# Mutating a nanobody against YbaB

The target was the DNA-binding protein YbaB from Actinomycetes, or possibly one domain of it. The site was a largely helical surface mixing greasy and charged side chains, bordered by loops.

Target sequence: MDSAGFTDPEVAEMVEHLTRQQEEIAQVQRSVEAMLVKGSSRGREVVATVRGTGELAEVSIDPAALRRFDAHDLGTVVTEAVNDARRRLAKASEARFAPLLAVADRLA

Starting nanobody: QVQLVESGGGLVQAGDSLRLSCAASGRTSGTNSMGWFRQALGKEREFVAVITSSGDTTYYTDSVKGRFTISRDNAKNTVYLQMNSLKPEDTAVYYCARNDLYRDSGGRYVLSKIYWGQGTQVTVSS

Predicted structure:
């Protein structure tokens, strides 16, 4: 008699566990992708909005900034806002994924 | 490859405090969550606490909220568990755990396998 039966039940159980783990990760992934995260320049002249996917969704510029900054300096201020939004997205994404450590052991 | 080494376990009386440390060796890249689990004799390993890479976000199992505090020092690659008001029910082997969060080439988030420490015994007598 081969051991196919004892292999098959172990494989089936592992596949079920991995499927639940992937579904949990996918659920968190969708939650993160649905976020809109805002960042701002130091002086708050520019606000950038990024999607949870990382895509830049909007850049909003205070009209007064157009009178205070030349094109080069305005570009720098916009870059500040975008980088702040992306940093905040990274932190928010980490926070959404961190609790998955708690369930990963149960699926091993 | 990452190696995790726990320290700070021991025998204490109910009501005492104890501080566990977990030193990670090796280079880390990307972001990682680190945490603590515990396993009492005859029981399944259970989650205790987790902290994000930045240290800004923590989660605790309900039975330790208000008594245990997880923290980290990224300059030392070390995570801590401050355990106050210890109870006999806290007796267990405590394990440090870590996984990494990164983005694949298609931009999707991926969690690594869990890296485990060897464990440190905490015993709380009544």
């Amino acid at each position: 008699m081969d051991s196919a039966g004892f292999t098959d039940p172990e494989v089936a159980e592992m596949v079920e566990h991995l499927t639940r783990q992937q579904e949990e990760i996918a659920q968190v992934q969708r939650s993160v992708e649905a976020m809109l995260v805002k960042g701002s320049s130091r002086g708050r002249e520019v606000v950038a909005t990024v999607r949870g996917t990382g895509e830049l969704a909007e850049v909003s510029i205070d009209p007064a900034a157009l009178r205070r900054f030349d094109a080069h300096d305005l570009g720098t201020v916009v870059t500040e806002a975008v980088n702040d939004a992306r940093r905040r997205l990274a932190k928010a994404s980490e926070a959404r994924f961190a609790p998955l450590l708690a369930v990963a052991d149960r699926l091993a | 490859q990452v190696q995790l080494v726990e320290s700070g376990g021991g025998l204490v009386q109910a009501g005492d405090s104890l501080r566990l440390s977990c030193a990670a060796s090796g280079r880390t890249s990307g972001t990682n969550s680190m945490g603590w689990f515990r396993q009492a004799l005859g029981k399944e390993r259970e989650f205790v606490a987790v902290i994000t890479s930045s240290g800004d976000t923590t989660y605790y199992t309900d039975s330790v909220k208000g008594r245990f505090t997880i923290s980290r020092d990224n300059a030392k690659n070390t995570v801590y568990l401050q355990m106050n008001s210890l109870k006999p029910e806290d007796t267990a082997v405590y394990y440090c755990a870590r996984n990494d969060l990164y983005r694949d080439s298609g931009g999707r988030y991926v969690l690594s396998k869990i890296y485990w420490g060897q464990g440190t015994q905490v015993t709380v007598s009544s």

All structures and outcomes were computed from models, and none was measured. Numbering is sequential along each chain, not an antibody scheme. Mutated residues belong to the binder, and the residues they touch belong to the target.

Mutant 1. Aspartate 56 to serine came with aspartate 100 to asparagine. Asp56, in CDR2, had formed a salt bridge with Lys91, while Asp100 had no steady contact. Swapped into the starting design, the pair impaired predicted binding. No reliable pose emerged, but losing the charge opposite Lys91 was a plausible cost.

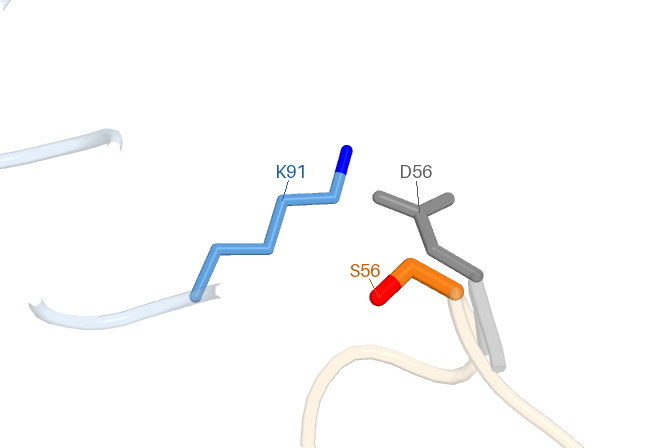
Aspartate 56 to serine near target Lys91, with the old side chain gray, the new one orange and target residues blue. Dashes in these pictures mark polar contacts in a single prediction; only those that persist from model to model count as bonds in the text.

Mutant 2. Aspartate 56 to tyrosine again altered Lys91's partner, and leucine 111 to tryptophan enlarged a CDR3 residue resting on Phe97 and Leu100. Predicted affinity declined. The model could not place the binder confidently, so lost charge and crowding both remained suspects.

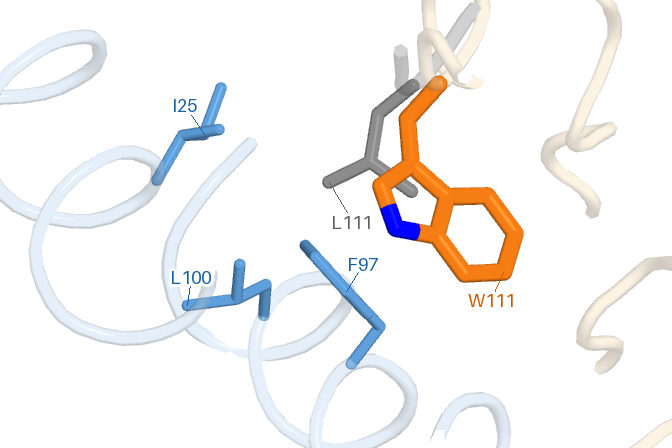
Leucine 111 to tryptophan, overlaid on the earlier pose by target Ile25, Phe97 and Leu100.

Mutant 3. This combined serine 53 to glycine, tyrosine 59 to leucine, asparagine 99 to valine and tyrosine 109 to phenylalanine. Ser53 and Asn99 had grazed the target, while Tyr59 and Tyr109 had packed against it and hydrogen-bonded to the Ala95 backbone and Ser93, respectively. The mutant was a weaker predicted binder. Its pose was uncertain, and no single mutation could be blamed.

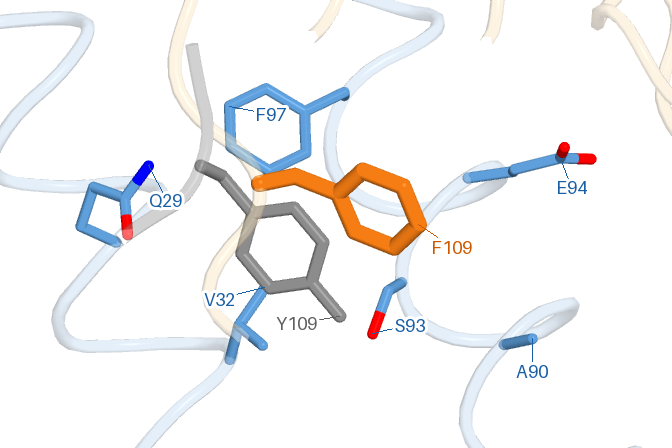
Tyrosine 109 to phenylalanine near target Gln29, Val32, Ser93 and Phe97.

Mutant 4. Serine 33 to isoleucine changed a CDR1 contact with Ala98, and arginine 103 to lysine changed a hydrogen-bond donor to the Thr53 backbone. Modelled binding held about level. Ile33 reached Phe97 and Leu101 as well, but Lys103 only brushed Thr53, so extra packing may have offset lost hydrogen bonds.

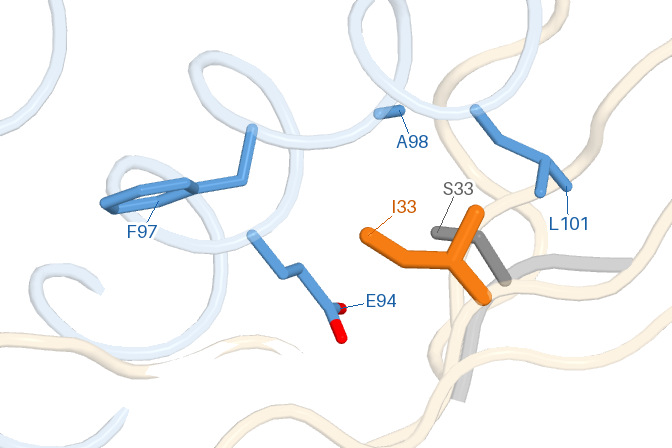
Serine 33 to isoleucine near target Phe97, Ala98 and Leu101.

Mutant 5. Aspartate 56 to tryptophan joined leucine 101 to valine and isoleucine 114 to tyrosine. The old residues had touched Lys91, Phe97, and Leu101 with Ala104, respectively. This mutant showed poorer predicted binding and no dependable pose. Every Asp56 replacement had now fared worse, consistent with a useful salt bridge, though none was tested alone.

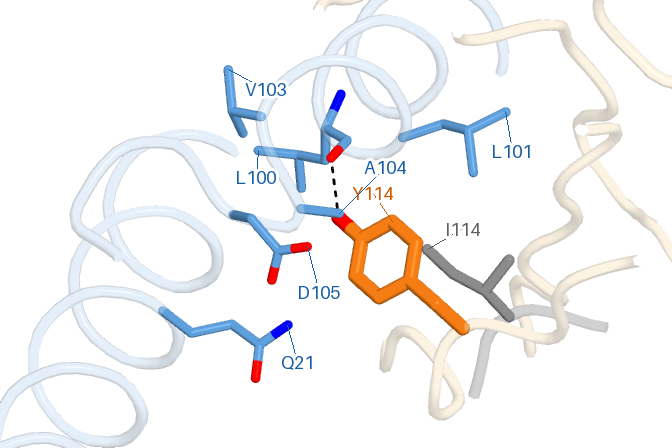
Isoleucine 114 to tyrosine near target Leu101, Ala104 and Asp105.

Mutant 6. Valine 50 to isoleucine lengthened a CDR2 side chain lying on Leu101, and valine 110 to asparagine changed one without a steady partner. With both in place, predicted binding was stronger, making this the running best. Ile50 spanned Ala98, Leu101 and Ala102, while Asn110 stayed unengaged. The added carbon probably filled out this greasy patch, although its effect was not isolated.

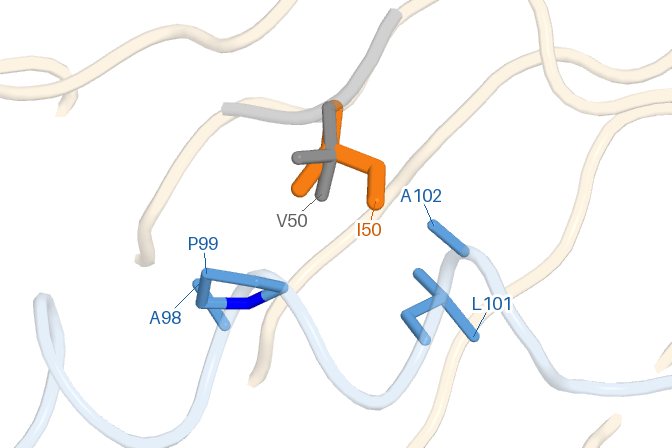
Valine 50 to isoleucine near target Ala98, Leu101 and Ala102.

Mutant 7. The mutations were threonine 31 to serine, asparagine 99 to glutamine, leucine 101 to methionine and tyrosine 102 to leucine. Thr31 had packed on Glu94 and the binder's Leu101 on Phe97; the others had touched little or nothing. Swapped into the running best, the set boosted predicted binding and was kept. Ser31 hydrogen-bonded to Glu94, and flexible Met101 reached both Glu94 and Phe97. Either could have helped.

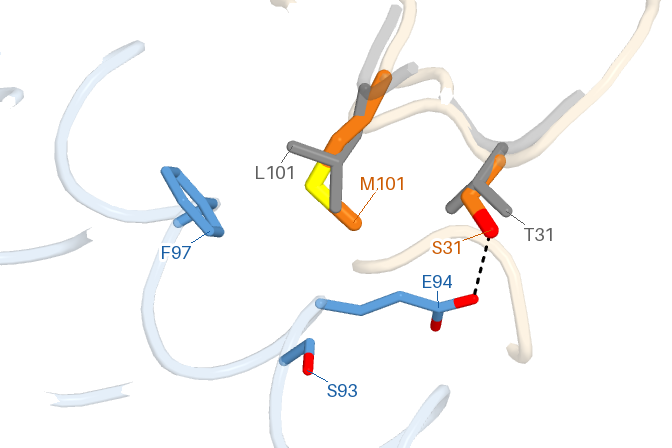
Leucine 101 to methionine and threonine 31 to serine near target Ser93, Glu94 and Phe97.

Mutant 8. Methionine 34 to proline came with leucine 111 to phenylalanine. Met34 had skimmed the target's Leu101, and Leu111 had sat on Phe97. Predicted affinity fell far below the running best, with no trustworthy pose. Proline may have distorted the strand leaving CDR1, or the ring may have crowded Phe97.

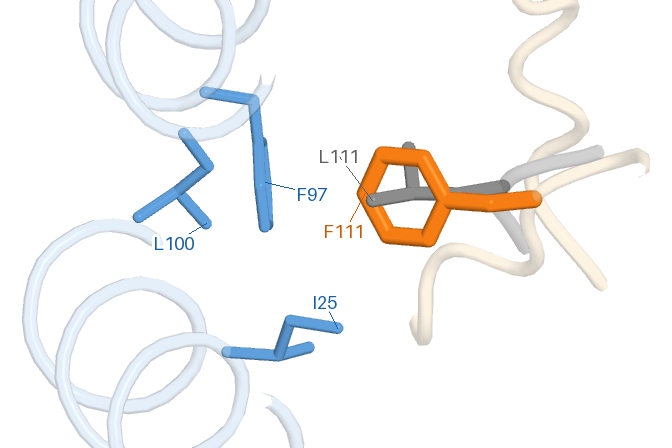
Leucine 111 to phenylalanine near target Ile25, Phe97 and Leu100.

Mutant 9. Threonine 52 to asparagine altered a contact with Glu94, and glycine 106 to proline stiffened CDR3 where it brushed Thr53. The mutant was a much weaker predicted binder. No pose stood out, though proline cannot adopt many of glycine's backbone shapes and may have bent the loop.

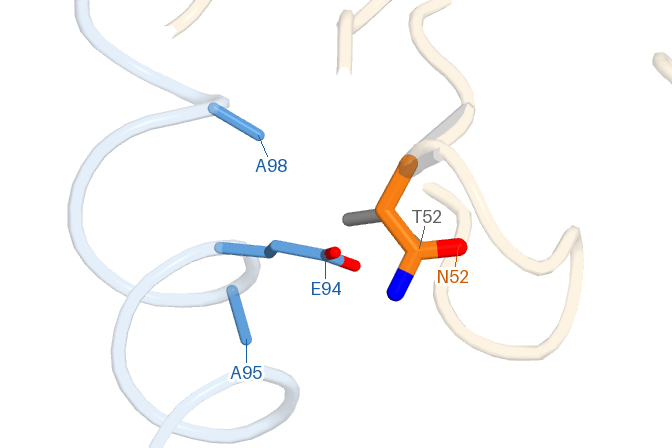
Threonine 52 to asparagine, overlaid on the earlier pose by target Glu94, Ala95 and Ala98.

Mutant 10. Tyrosine 59 to isoleucine accompanied alanine 97 to arginine. Tyr59 had covered Ala98 and Pro99 and bonded to the Ala95 backbone, whereas Ala97 had hardly reached Leu101. Modelled binding improved, and this became the running best. Ile59 kept the packing, and Arg97 hydrogen-bonded to the backbone of Leu101 and Val103. Those bonds may have outweighed losing both the tyrosine's bond and binder Arg45's salt bridge to Asp105.

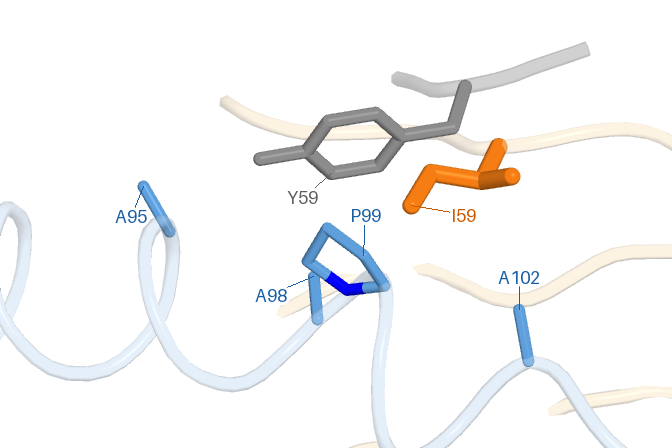
Tyrosine 59 to isoleucine near target Ala95, Ala98, Pro99 and Ala102.

Mutant 11. Methionine 101 to leucine was paired with tyrosine 109 to threonine. Met101 had touched Glu94 and Phe97, while Tyr109 had packed on Ser93 and Phe97 and bonded to Ser93. This mutant showed poorer predicted binding. The leucine kept only Glu94 and the threonine made glancing contacts, which probably left Phe97 less covered.

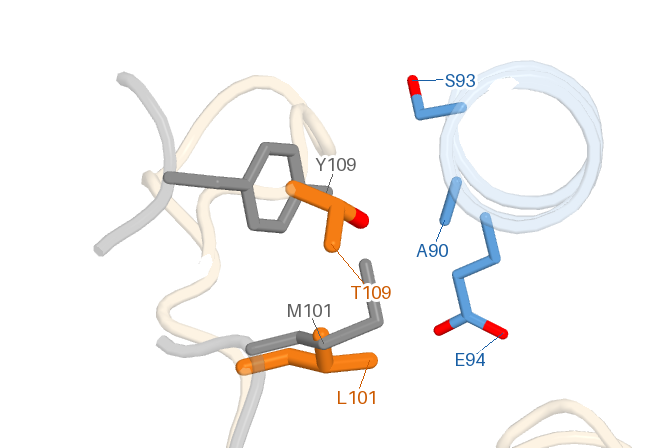
Tyrosine 109 to threonine and methionine 101 to leucine near target Ala90, Ser93 and Glu94, with the old binder overlaid on the new pose.

Mutant 12. Isoleucine 59 to tyrosine and tyrosine 109 to threonine replaced residues lying on Ala98 and Pro99, and on Ser93 and Phe97. With these in place, predicted binding was far weaker than for the running best. Both new side chains only skimmed the target, suggesting that two patches had loosened at once.

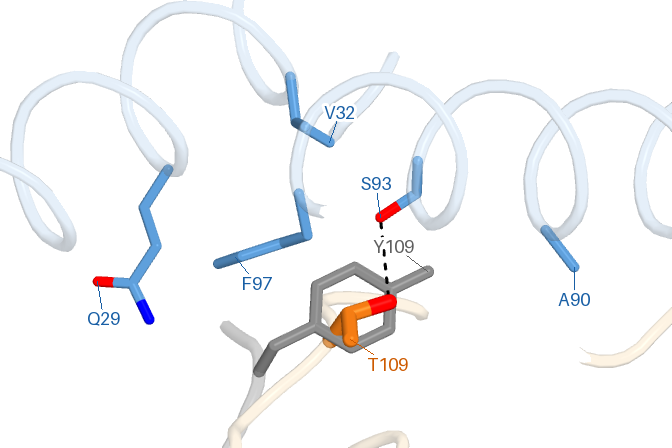
Tyrosine 109 to threonine near target Gln29, Ser93 and Phe97.

Mutant 13. This combined arginine 97 to alanine, glutamine 99 to leucine, methionine 101 to leucine and leucine 111 to valine. Arg97 had bonded to the target backbone, Gln99 had touched Leu101, and the other two had lain on Phe97. Swapped in together, they sharply impaired predicted binding. The pose shifted, and although the leucines and valine all reached Phe97, Arg97's hydrogen bonds were gone, perhaps removing an anchor.

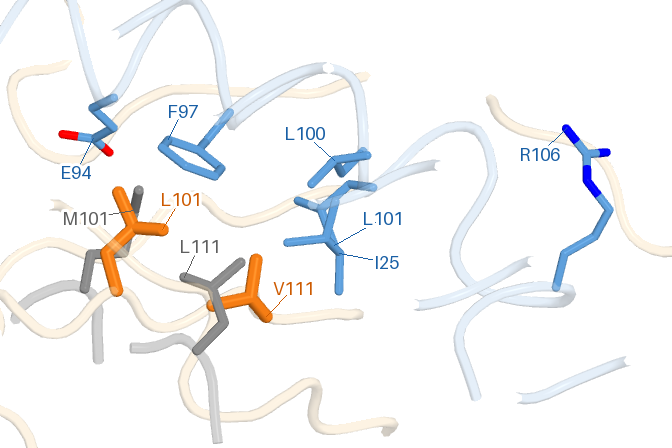
Leucine 111 to valine and methionine 101 to leucine near target Ile25, Glu94 and Phe97.

Mutant 14. Methionine 101 to leucine and tyrosine 109 to threonine, both at Phe97 contacts, returned alongside lysine 113 to proline, which had no steady partner. Predicted affinity rose, giving a new running best. The leucine packed on Ser93, Glu94 and Phe97, while Thr109 touched Phe97. Thr109's backbone and binder Asn110 both bonded to Gln29. Only Pro113 separated this from mutant 11, so it made the difference without a steady contact, perhaps by shaping CDR3.

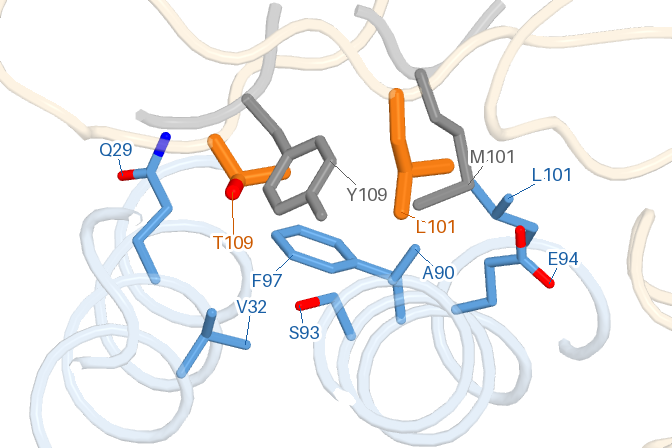
Tyrosine 109 to threonine and methionine 101 to leucine near target Gln29, Ser93, Glu94 and Phe97.

Mutant 15. Isoleucine 59 to valine shortened a side chain covering Ala98, Pro99 and Ala102, and glycine 107 to alanine added a methyl beside Gly52 and Thr53. The mutant was a far weaker predicted binder and could not be placed reliably. Thinner packing or a strained loop could have been responsible.

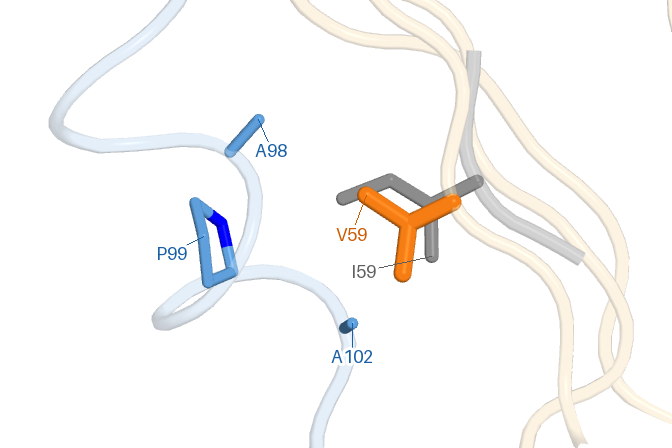
Isoleucine 59 to valine near target Ala98, Pro99 and Ala102.

Mutant 16. Serine 31 to isoleucine, asparagine 32 to tyrosine, threonine 52 to aspartate and threonine 57 to isoleucine came together. The first three positions had bordered Glu94, and Thr57 had grazed Ala95 and Ala98. Modelled binding worsened greatly. The pose was unresolved, but removing Ser31's hydrogen bond and putting an acid beside Glu94 were likely liabilities.

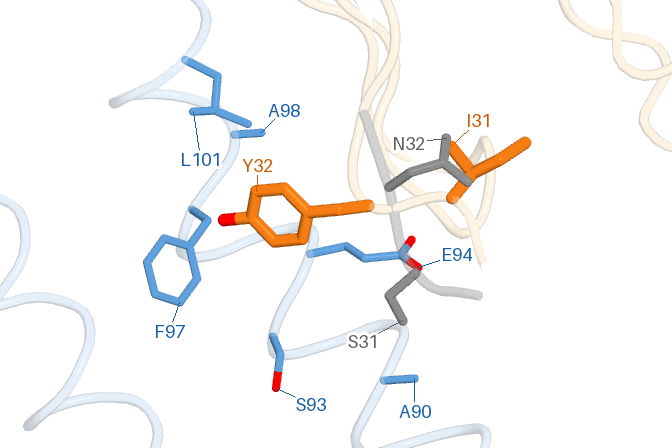
Serine 31 to isoleucine and asparagine 32 to tyrosine, overlaid on the earlier pose by target Ser93, Glu94 and Phe97.

Mutant 17. The mutations were serine 31 to asparagine, serine 33 to tyrosine, serine 54 to arginine and asparagine 110 to threonine. Ser31 and Ser54 had bonded to Glu94, Ser54 had also touched Lys91, Ser33 had brushed Leu101, and Asn110 had bonded to Gln29. This mutant showed much poorer predicted binding, without a credible pose. Crowding near Glu94 or repulsion from Lys91 might explain it.

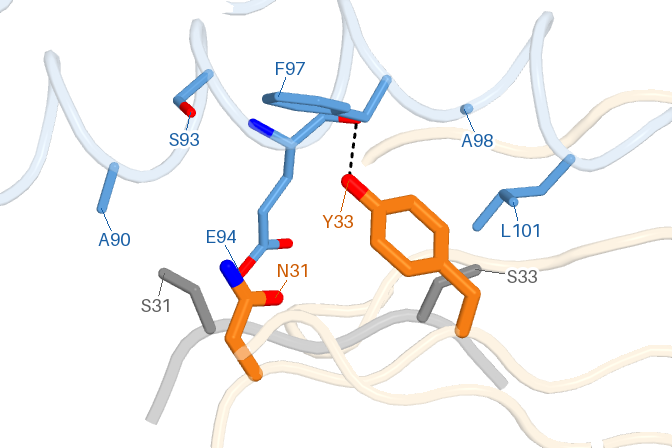
Serine 33 to tyrosine and serine 31 to asparagine near target Glu94, Phe97, Ala98 and Leu101.

Mutant 18. Serine 53 to threonine altered a hydrogen-bond partner of Glu94, and isoleucine 59 to leucine reshaped the contact with Ala98, Pro99 and Ala102. With both in place, predicted binding was about the same, so the running best stayed. Thr53 kept the bonds and Leu59 lost only Ala102, suggesting that these conservative swaps preserved what mattered.

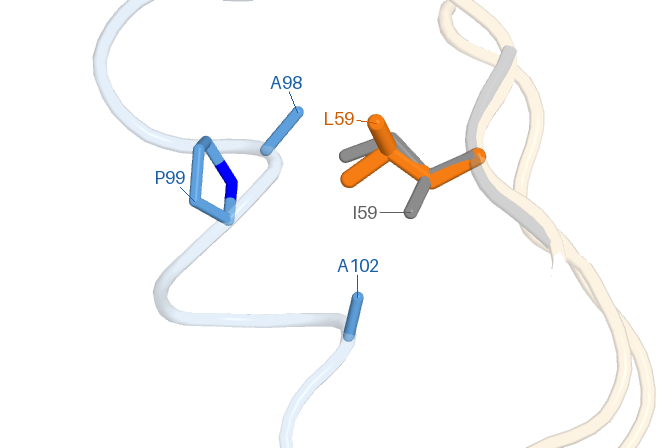
Isoleucine 59 to leucine near target Ala98, Pro99 and Ala102.

The overall best was mutant 14, which built on mutants 6, 7 and 10. It had a confidently modelled interface and far better predicted binding than the start.

Final nanobody: QVQLVESGGGLVQAGDSLRLSCAASGRTSGSNSMGWFRQALGKEREFVAIITSSGDTTIYTDSVKGRFTISRDNAKNTVYLQMNSLKPEDTAVYYCRRQDLLRDSGGRTNLSPIYWGQGTQVTVSS

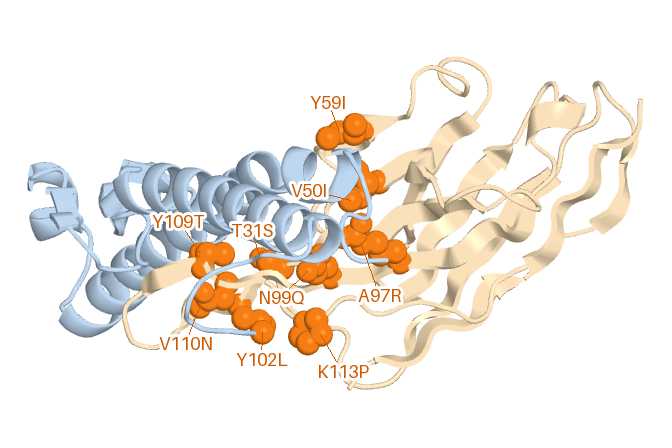
The final complex, with the target pale blue, the binder pale orange and side chains that differ from the start as orange spheres.

The predictions favored aliphatic cover for the target's greasy stretch from Phe97 to Ala102, supplied by binder Ile50, Ile59, Leu101 and Leu111. Around target Glu94 they favored small hydroxyl side chains, at binder positions 31 and 52 to 54. At the edges, binder Asp56 paired with Lys91, Arg108 with Glu33 and Asn110 with Gln29, while Arg97 and Arg103 bonded to the target backbone. Threonine at binder position 109 was favored only alongside Pro113.

They disfavored mutants that removed Asp56 or Arg97, put aromatics at binder position 111, replaced glycines 106 or 107, or brought bulk or negative charge near Glu94. Because mutations always came in groups, these are patterns to treat with caution.